Student: The target is a polymerase nucleotidyl transferase domain-containing protein from unclassified Acidobacteriota.

Target sequence: MGRSPAAVRLPVVVQTTLDAFVAGVRERFGPRVAEIRLFGSYARAEATEDSDVDCLVLLDRVDQDDDRAVTNLAADLTWQIAGVVVSPMTMSVAEFEAWKALERRTPLEIEREGIPL

Starting minibinder: PSLEELIKEYKRLEGVYKEAEKLGFDEAQKLYGRSARRLWYILVALNASSEARAKVILKKFEIAREKGDLKKATELFKEVVEIVKEELKKAQ

This is the structural model for those sequences.
Amino acid sequence: MGRSPAAVRLPVVVQTTLDAFVAGVRERFGPRVAEIRLFGSYARAEATEDSDVDCLVLLDRVDQDDDRAVTNLAADLTWQIAGVVVSPMTMSVAEFEAWKALERRTPLEIEREGIPL
Amino acid sequence: PSLEELIKEYKRLEGVYKEAEKLGFDEAQKLYGRSARRLWYILVALNASSEARAKVILKKFEIAREKGDLKKATELFKEVVEIVKEELKKAQ
């Protein structure tokens, strides 16, 4: 579900940062990665230069070390690339499904507007 | 990033709430959001033990912002500023 990647044009610096983040996540977790999805203002084509790059990272399971690894990657990229802040949301597939079942606003928006990466 | 770079970023961010007071509601919300995350990333860069406590505060901060409670968001932002200030002192 979600919008086609071709429907959203990102500033070059944002696309570069996002590509590096996605590559880092896939390198670290390999087949454990169920999905990586862009959401939020960039996915809605409403972002400003002050907007965070919101990313959902779904893994088969998430412990504290997994969450820390994704956070560290996002923080490192944020420090390396001026003007771009990566804001990951890391959870297991099971956690995301449970969150959607509660019909909370954010997971429903991610399902509707998120762009697979 | 070097300790000098982290201190410089902290000094840029510590006074952001004063700028937020001069802004309209929507602009203040955006400024607070991105500033709070950058403050947290300073703690991540320092590998500070207080990172976990700041994460809890930031979760409450996001809830306050979502509800439009700018006063509560300001209070929570200031708490994170103080945590970062103390951690930078320890690192120097």

Tutor: Every structure and binding effect here comes from computation, not experiment.

Student: With binder mutations Arg37 to Trp, Tyr41 to Leu, Lys55 to Asn and Glu66 to Trp, does the variant bind more tightly than its parent, the starting design?

Tutor: No, far less tightly, by prediction. No reliable complex emerges. In the parent, Arg37 and Lys55 form salt bridges with target Asp52 and Asp67, while Tyr41 packs against target Ala74, Ala75, Thr78 and Trp79 and hydrogen-bonds to Val86's backbone. Losing those charges and that hydroxyl could all contribute.

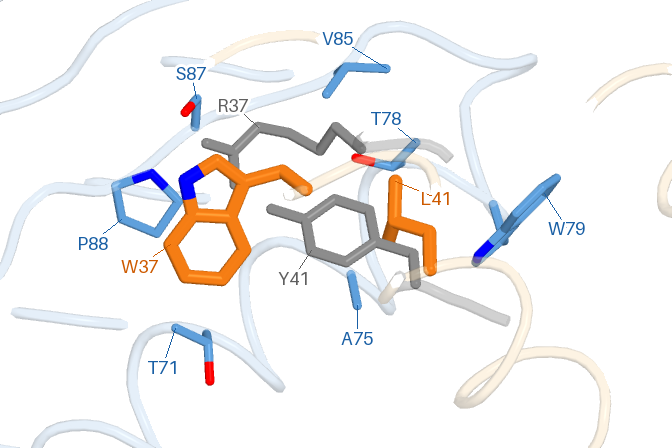
Tyr41 to Leu and Arg37 to Trp near target Trp79 and Ser87, with old side chains gray, new ones orange and target residues blue. Each close-up shows one of several predicted models, with close polar atoms joined by dashes; a bond that most other predictions lack is treated as absent in the text.

Student: True or false: Trp40 to Phe, Arg53 to Lys, Glu62 to Val and Gly68 to Glu would boost affinity.

Tutor: True, predicted affinity rises greatly, making this the parent. Phe40 keeps the packing on target Thr71, Lys53 stays free, and Val62 grazes target Met89, Trp99 and Thr106. Glu68 gains a salt bridge with target Arg105, and binder Glu66 now reaches target Arg104. Acids plausibly suit this basic patch, though no mutation is isolated.

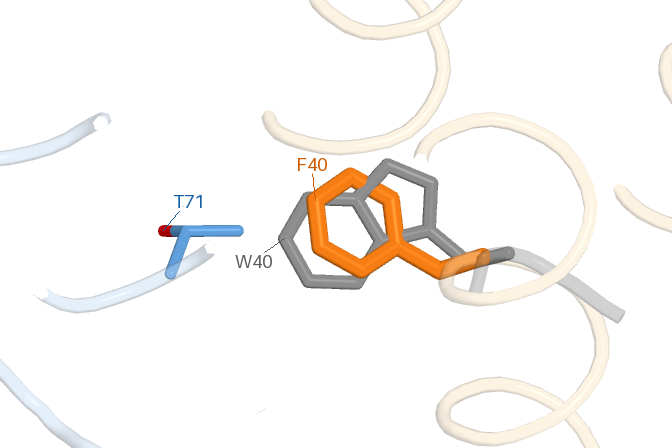
Trp40 to Phe beside target Thr71.

Student: What do Arg37 to His, Tyr41 to Phe, Val44 to His and Glu51 to Tyr do to complex formation?

Tutor: It is predicted to be strongly disfavoured, with no dependable placement. Phe41 lacks the hydroxyl for bonding to target Val86, Tyr51 cannot keep the salt bridge with target Arg68, and His44 may crowd target Ala75.

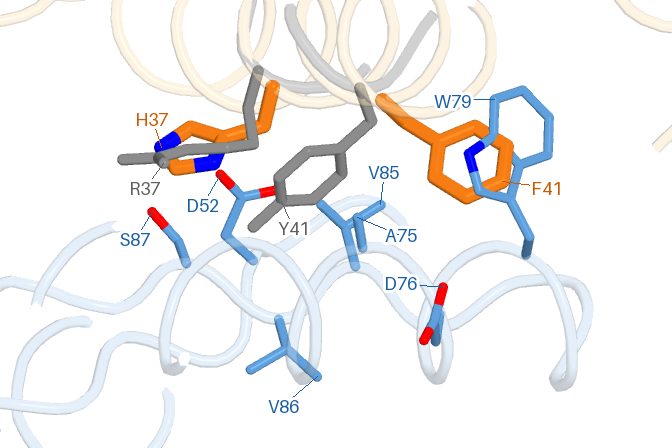
Tyr41 to Phe and Arg37 to His, overlaid on the parent's pose, near target Val86 and Ser87.

Student: With Arg38 to Phe and Tyr41 to Met, would the binder lose grip?

Tutor: Yes, its modelled grip loosens sharply and its position becomes uncertain. Arg38 rests on target Val85 in the parent. Met41 offers neither tyrosine's ring nor its hydroxyl, a likely cost, though Phe38 may share responsibility.

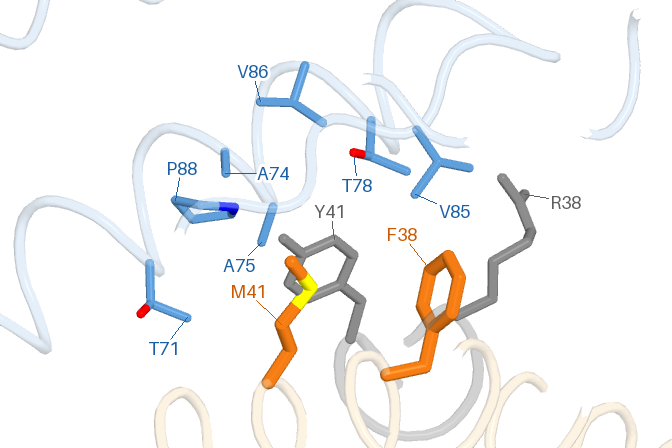
Tyr41 to Met and Arg38 to Phe near target Thr78 and Val85.

Student: Do Pro1 to Val and Ile63 to His strengthen binding?

Tutor: No, predicted binding gets weaker. Val1 still packs on target Trp79, but His63 loses isoleucine's light touch on target Arg104, and binder Glu66 stops packing there too. Disturbing that patch may explain it.

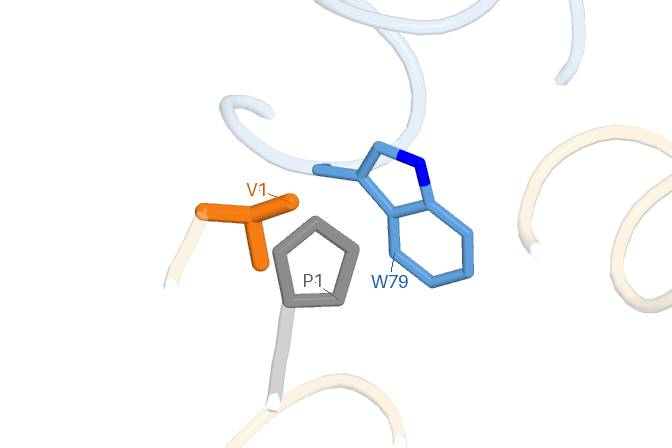
Pro1 to Val beside target Trp79.

Student: Is a variant with Gly24 to Asn, Gly33 to Leu, Arg34 to Lys and Tyr41 to Lys better, worse or the same?

Tutor: Much worse, in prediction, with no trustworthy pose. Lys41 would bring charge to the largely nonpolar surface around target Ala75 and Trp79, and Leu33 adds bulk where glycine skims target Asp52.

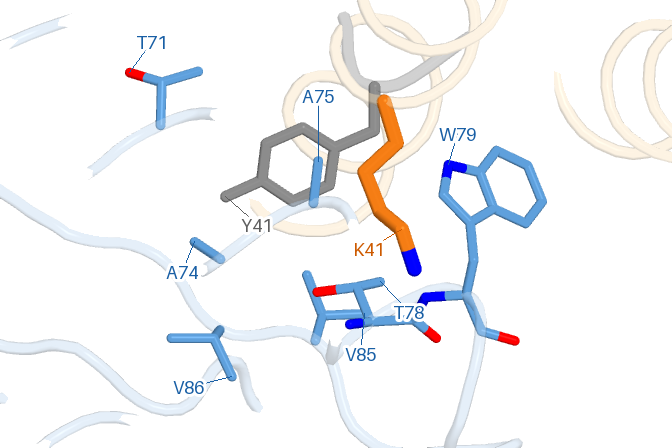
Tyr41 to Lys, overlaid on the parent's pose, near target Ala75 and Trp79.

Student: Do Arg37 to Met and Ala45 to Gly make it bind more tightly?

Tutor: No, far less tightly, as computed. Met37 still touches target Ser87 but loses the hydrogen bond to it and the packing on target Val85. Gly45 gives up a faint contact with target Trp79 and may destabilize its helix.

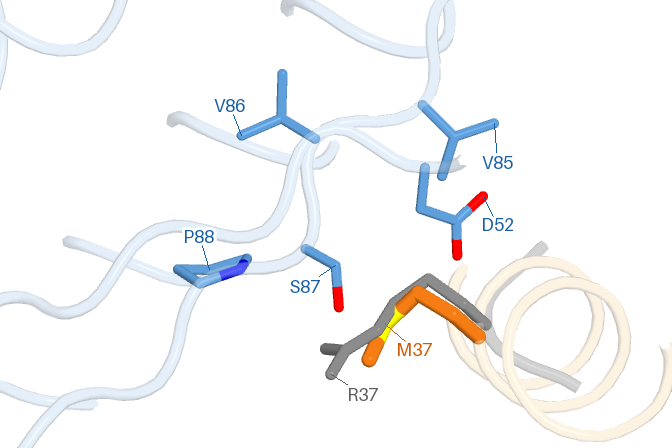
Arg37 to Met near target Val85 and Ser87.

Student: True or false: Ile42 to Ala and Lys55 to His would raise affinity.

Tutor: False; expected affinity plunges, and no convincing complex forms. Alanine removes much of the side chain lying against target Trp79. Histidine, shorter and mostly neutral, probably cannot replace lysine's salt bridge with target Asp67 or hydrogen bond to Thr71.

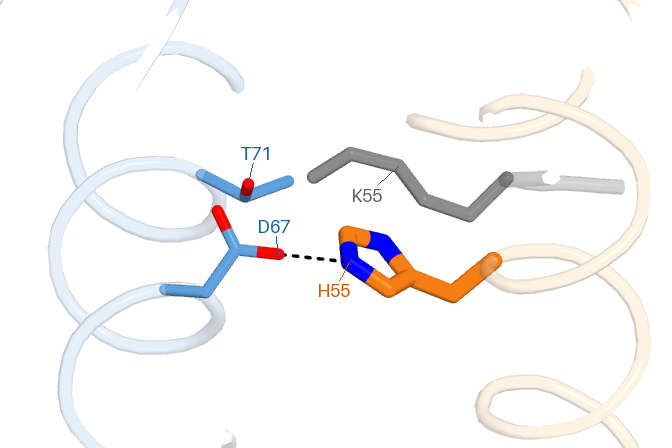
Lys55 to His near target Asp67 and Thr71.

Student: How do Tyr41 to His, Glu51 to Tyr, Glu66 to Arg and Glu68 to Gln affect complex formation?

Tutor: It is predicted to be heavily disfavoured, leaving the pose unresolved. Besides shrinking the ring at 41, this removes the acids paired with target Arg68, Arg104 and Arg105. Arg66 would probably repel the latter two.

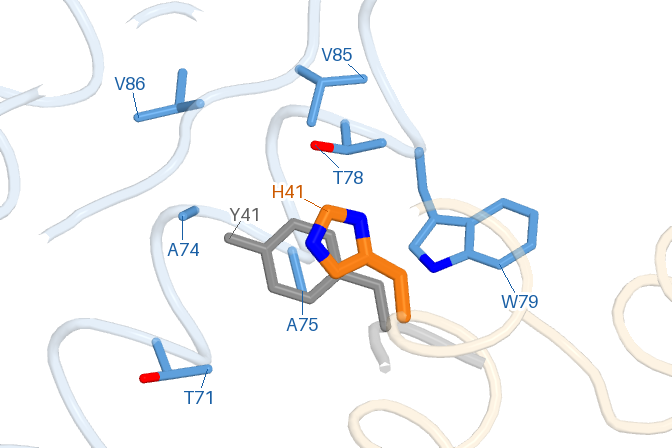
Tyr41 to His near target Thr78, Trp79 and Val86.

Student: Would Arg37 to Tyr and Ile42 to Gln loosen the grip?

Tutor: Yes, the predicted grip loosens greatly, without a reliable pose. Tyrosine may not reproduce arginine's flexible reach to target Ser87, and glutamine is a polar substitute for isoleucine against target Trp79.

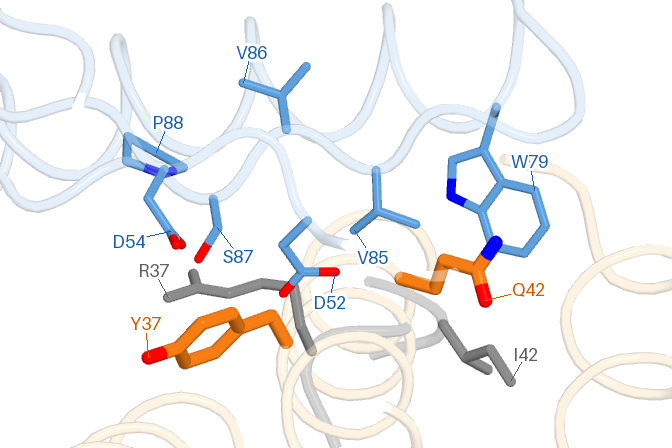
Arg37 to Tyr and Ile42 to Gln, overlaid on the parent's pose, near target Ser87 and Trp79.

Student: Do Arg37 to Gln, Lys55 to Leu, Val62 to Glu and Glu66 to Ile strengthen binding?

Tutor: No, computed binding gets far weaker, and placement is doubtful. Leu55 and Ile66 cannot form the parent's salt bridges with target Asp67 and Arg104, while Glu62 returns a charge near target Met89 and Trp99.

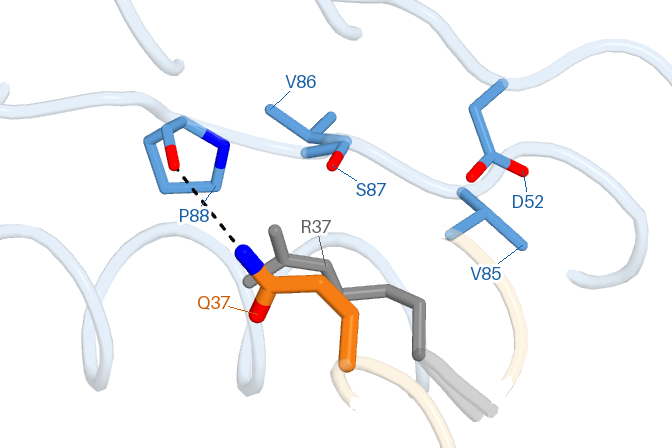
Arg37 to Gln near target Val85 and Ser87.

Student: Are Arg37 to Tyr, Tyr41 to Met, Ala45 to Val and Glu66 to Met better, worse or the same?

Tutor: Much worse, by prediction, with no settled arrangement. The side chains hydrogen-bonding to target Ser87, Val86 and Thr106 all change together, so the cause cannot be narrowed down.

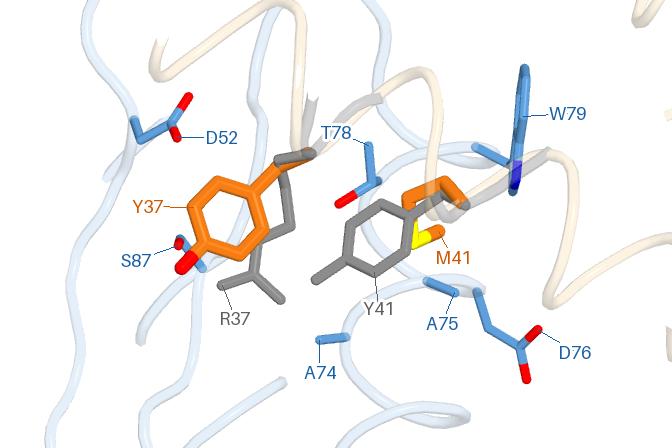
Tyr41 to Met and Arg37 to Tyr, overlaid on the parent's pose, near target Trp79 and Ser87.

Student: With Lys11 to Glu and Ala73 to Met, does it bind more tightly?

Tutor: Yes, more tightly in the model, and this becomes the parent. Neither position, in the first and fourth helices respectively, touches the target steadily before or after, so contacts don't explain the gain.

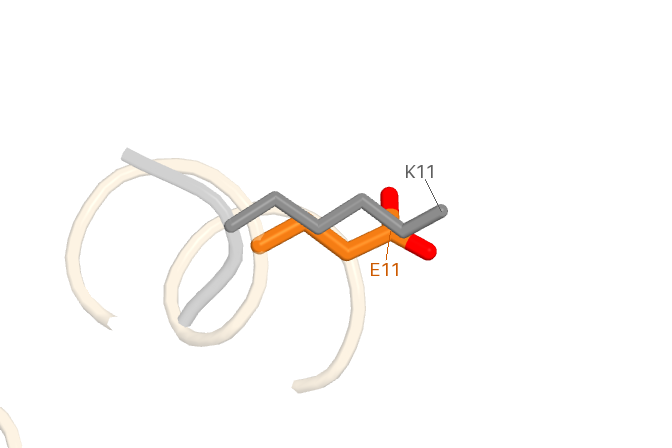
Lys11 to Glu, with no target residue close enough to draw.

Student: True or false: Leu6 to Arg, Glu9 to Tyr, Ile63 to Gln and Glu66 to Asn would boost affinity.

Tutor: False; predicted affinity drops steeply, with no credible pose. Leu6 and Glu9 pack on target Trp79 in the parent, and Glu66 pairs with target Arg104, so both ends of the interface are probably disturbed.

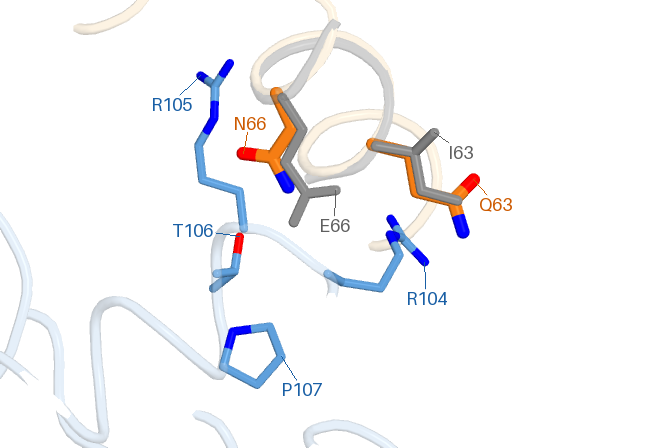
Glu66 to Asn and Ile63 to Gln, overlaid on the parent's pose, near target Arg104 and Thr106.

Student: What happens to complex formation with Leu6 to Trp, Gly33 to Asn, Arg37 to Trp and Tyr41 to Trp?

Tutor: It is predicted to be strongly disfavoured, and the binder finds no clear position. Bulky tryptophans may not fit where the parent packs against target Trp79 and Val85.

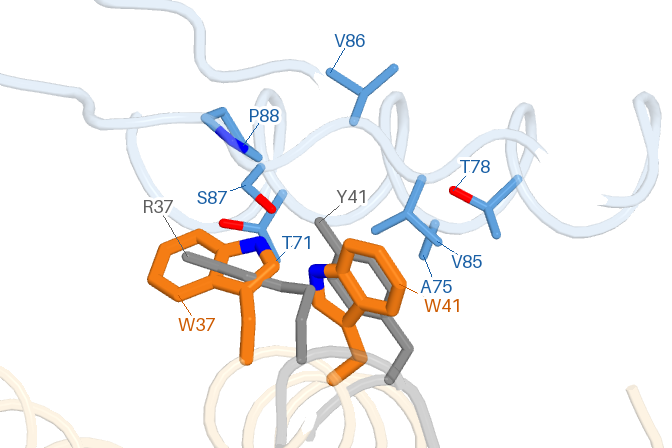
Tyr41 to Trp and Arg37 to Trp near target Thr78 and Val85.

Student: With Val62 to Thr, Arg65 to Tyr, Glu66 to Asn and Glu68 to Gln, would it lose grip?

Tutor: Yes, the modelled grip loosens greatly. Asn66 keeps a hydrogen bond to target Thr106 but loses the salt bridge with Arg104. Thr62 slips off target Met89, while Tyr65 and Gln68 lose light contacts with target Arg105. Neutralizing the acids probably contributes.

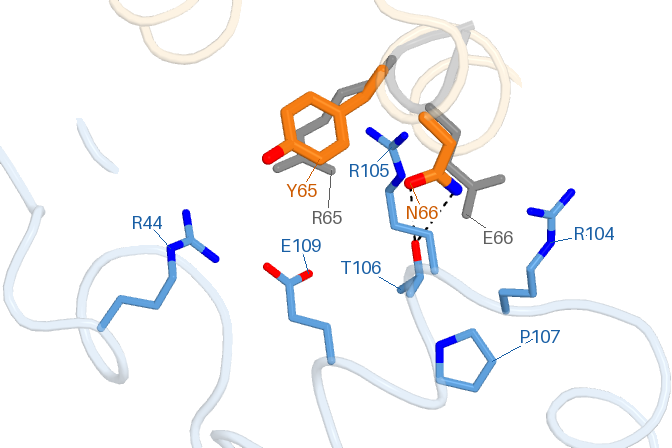
Glu66 to Asn and Arg65 to Tyr near target Arg104, Arg105 and Thr106.

Student: Do Arg34 to Lys and Arg38 to Met strengthen binding?

Tutor: Yes, predicted binding strengthens, and both are kept. Lys34 shifts the hydrogen bond from target Asp50's backbone to Glu49's. Met38 packs on target Thr78 and Trp79 as well as Val85, where arginine touches only Val85, so an uncharged chain may suit that surface better. Binder Lys30 and Leu31 also reach target Asp50, although binder Val44 leaves target Ala75.

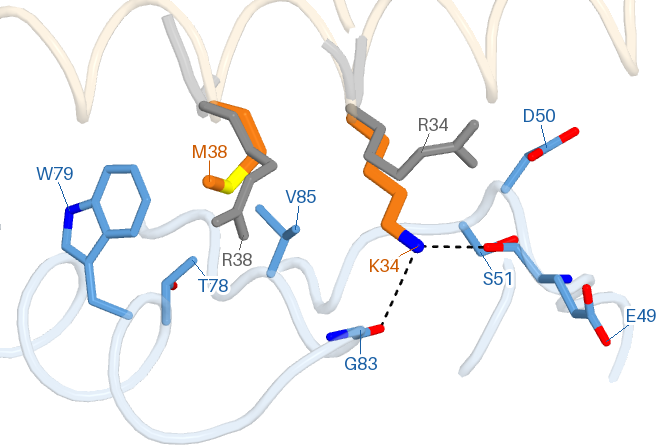
Arg34 to Lys and Arg38 to Met near target Glu49, Asp50, Trp79 and Val85.

Student: Which design is best overall?

Tutor: This last variant, predicted to bind far better than the start. It carries Glu11, Lys34, Met38, Phe40, Lys53, Val62, Glu68 and Met73.

Final sequence: PSLEELIKEYERLEGVYKEAEKLGFDEAQKLYGKSARMLFYILVALNASSEAKAKVILKKFVIAREKEDLKKMTELFKEVVEIVKEELKKAQ

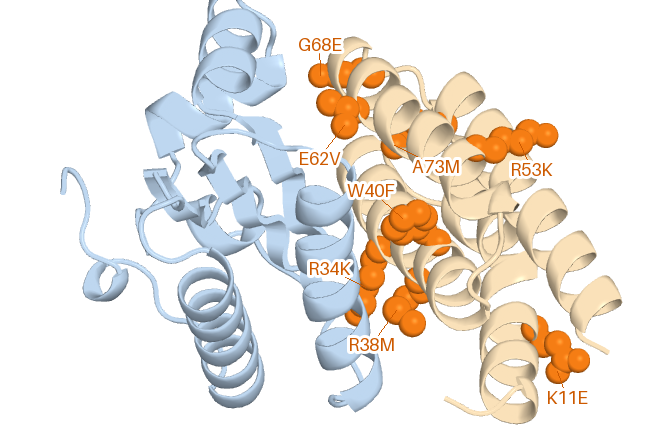
The final complex, target pale blue and binder pale orange, with side chains differing from the start as orange spheres.

Student: What does this target want from a binder?

Tutor: The predictions favor nonpolar packing around target Trp79, from binder Leu6, Met38, Tyr41 and Ile42, with Phe40 on target Thr71. Tyr41 and Arg37 add hydrogen bonds to target Val86 and Ser87. Around that centre, they favor complementary charges: binder Lys34 near target Asp50 and Asp52, Lys55 against target Asp67, and Glu66 and Glu68 against target Arg104 and Arg105. Avoid replacing Tyr41 or Arg37, shrinking Ile42 or making it polar, and removing those salt bridges. Every such variant is predicted to bind much worse, though each carries other mutations too, so individual contributions remain inferences.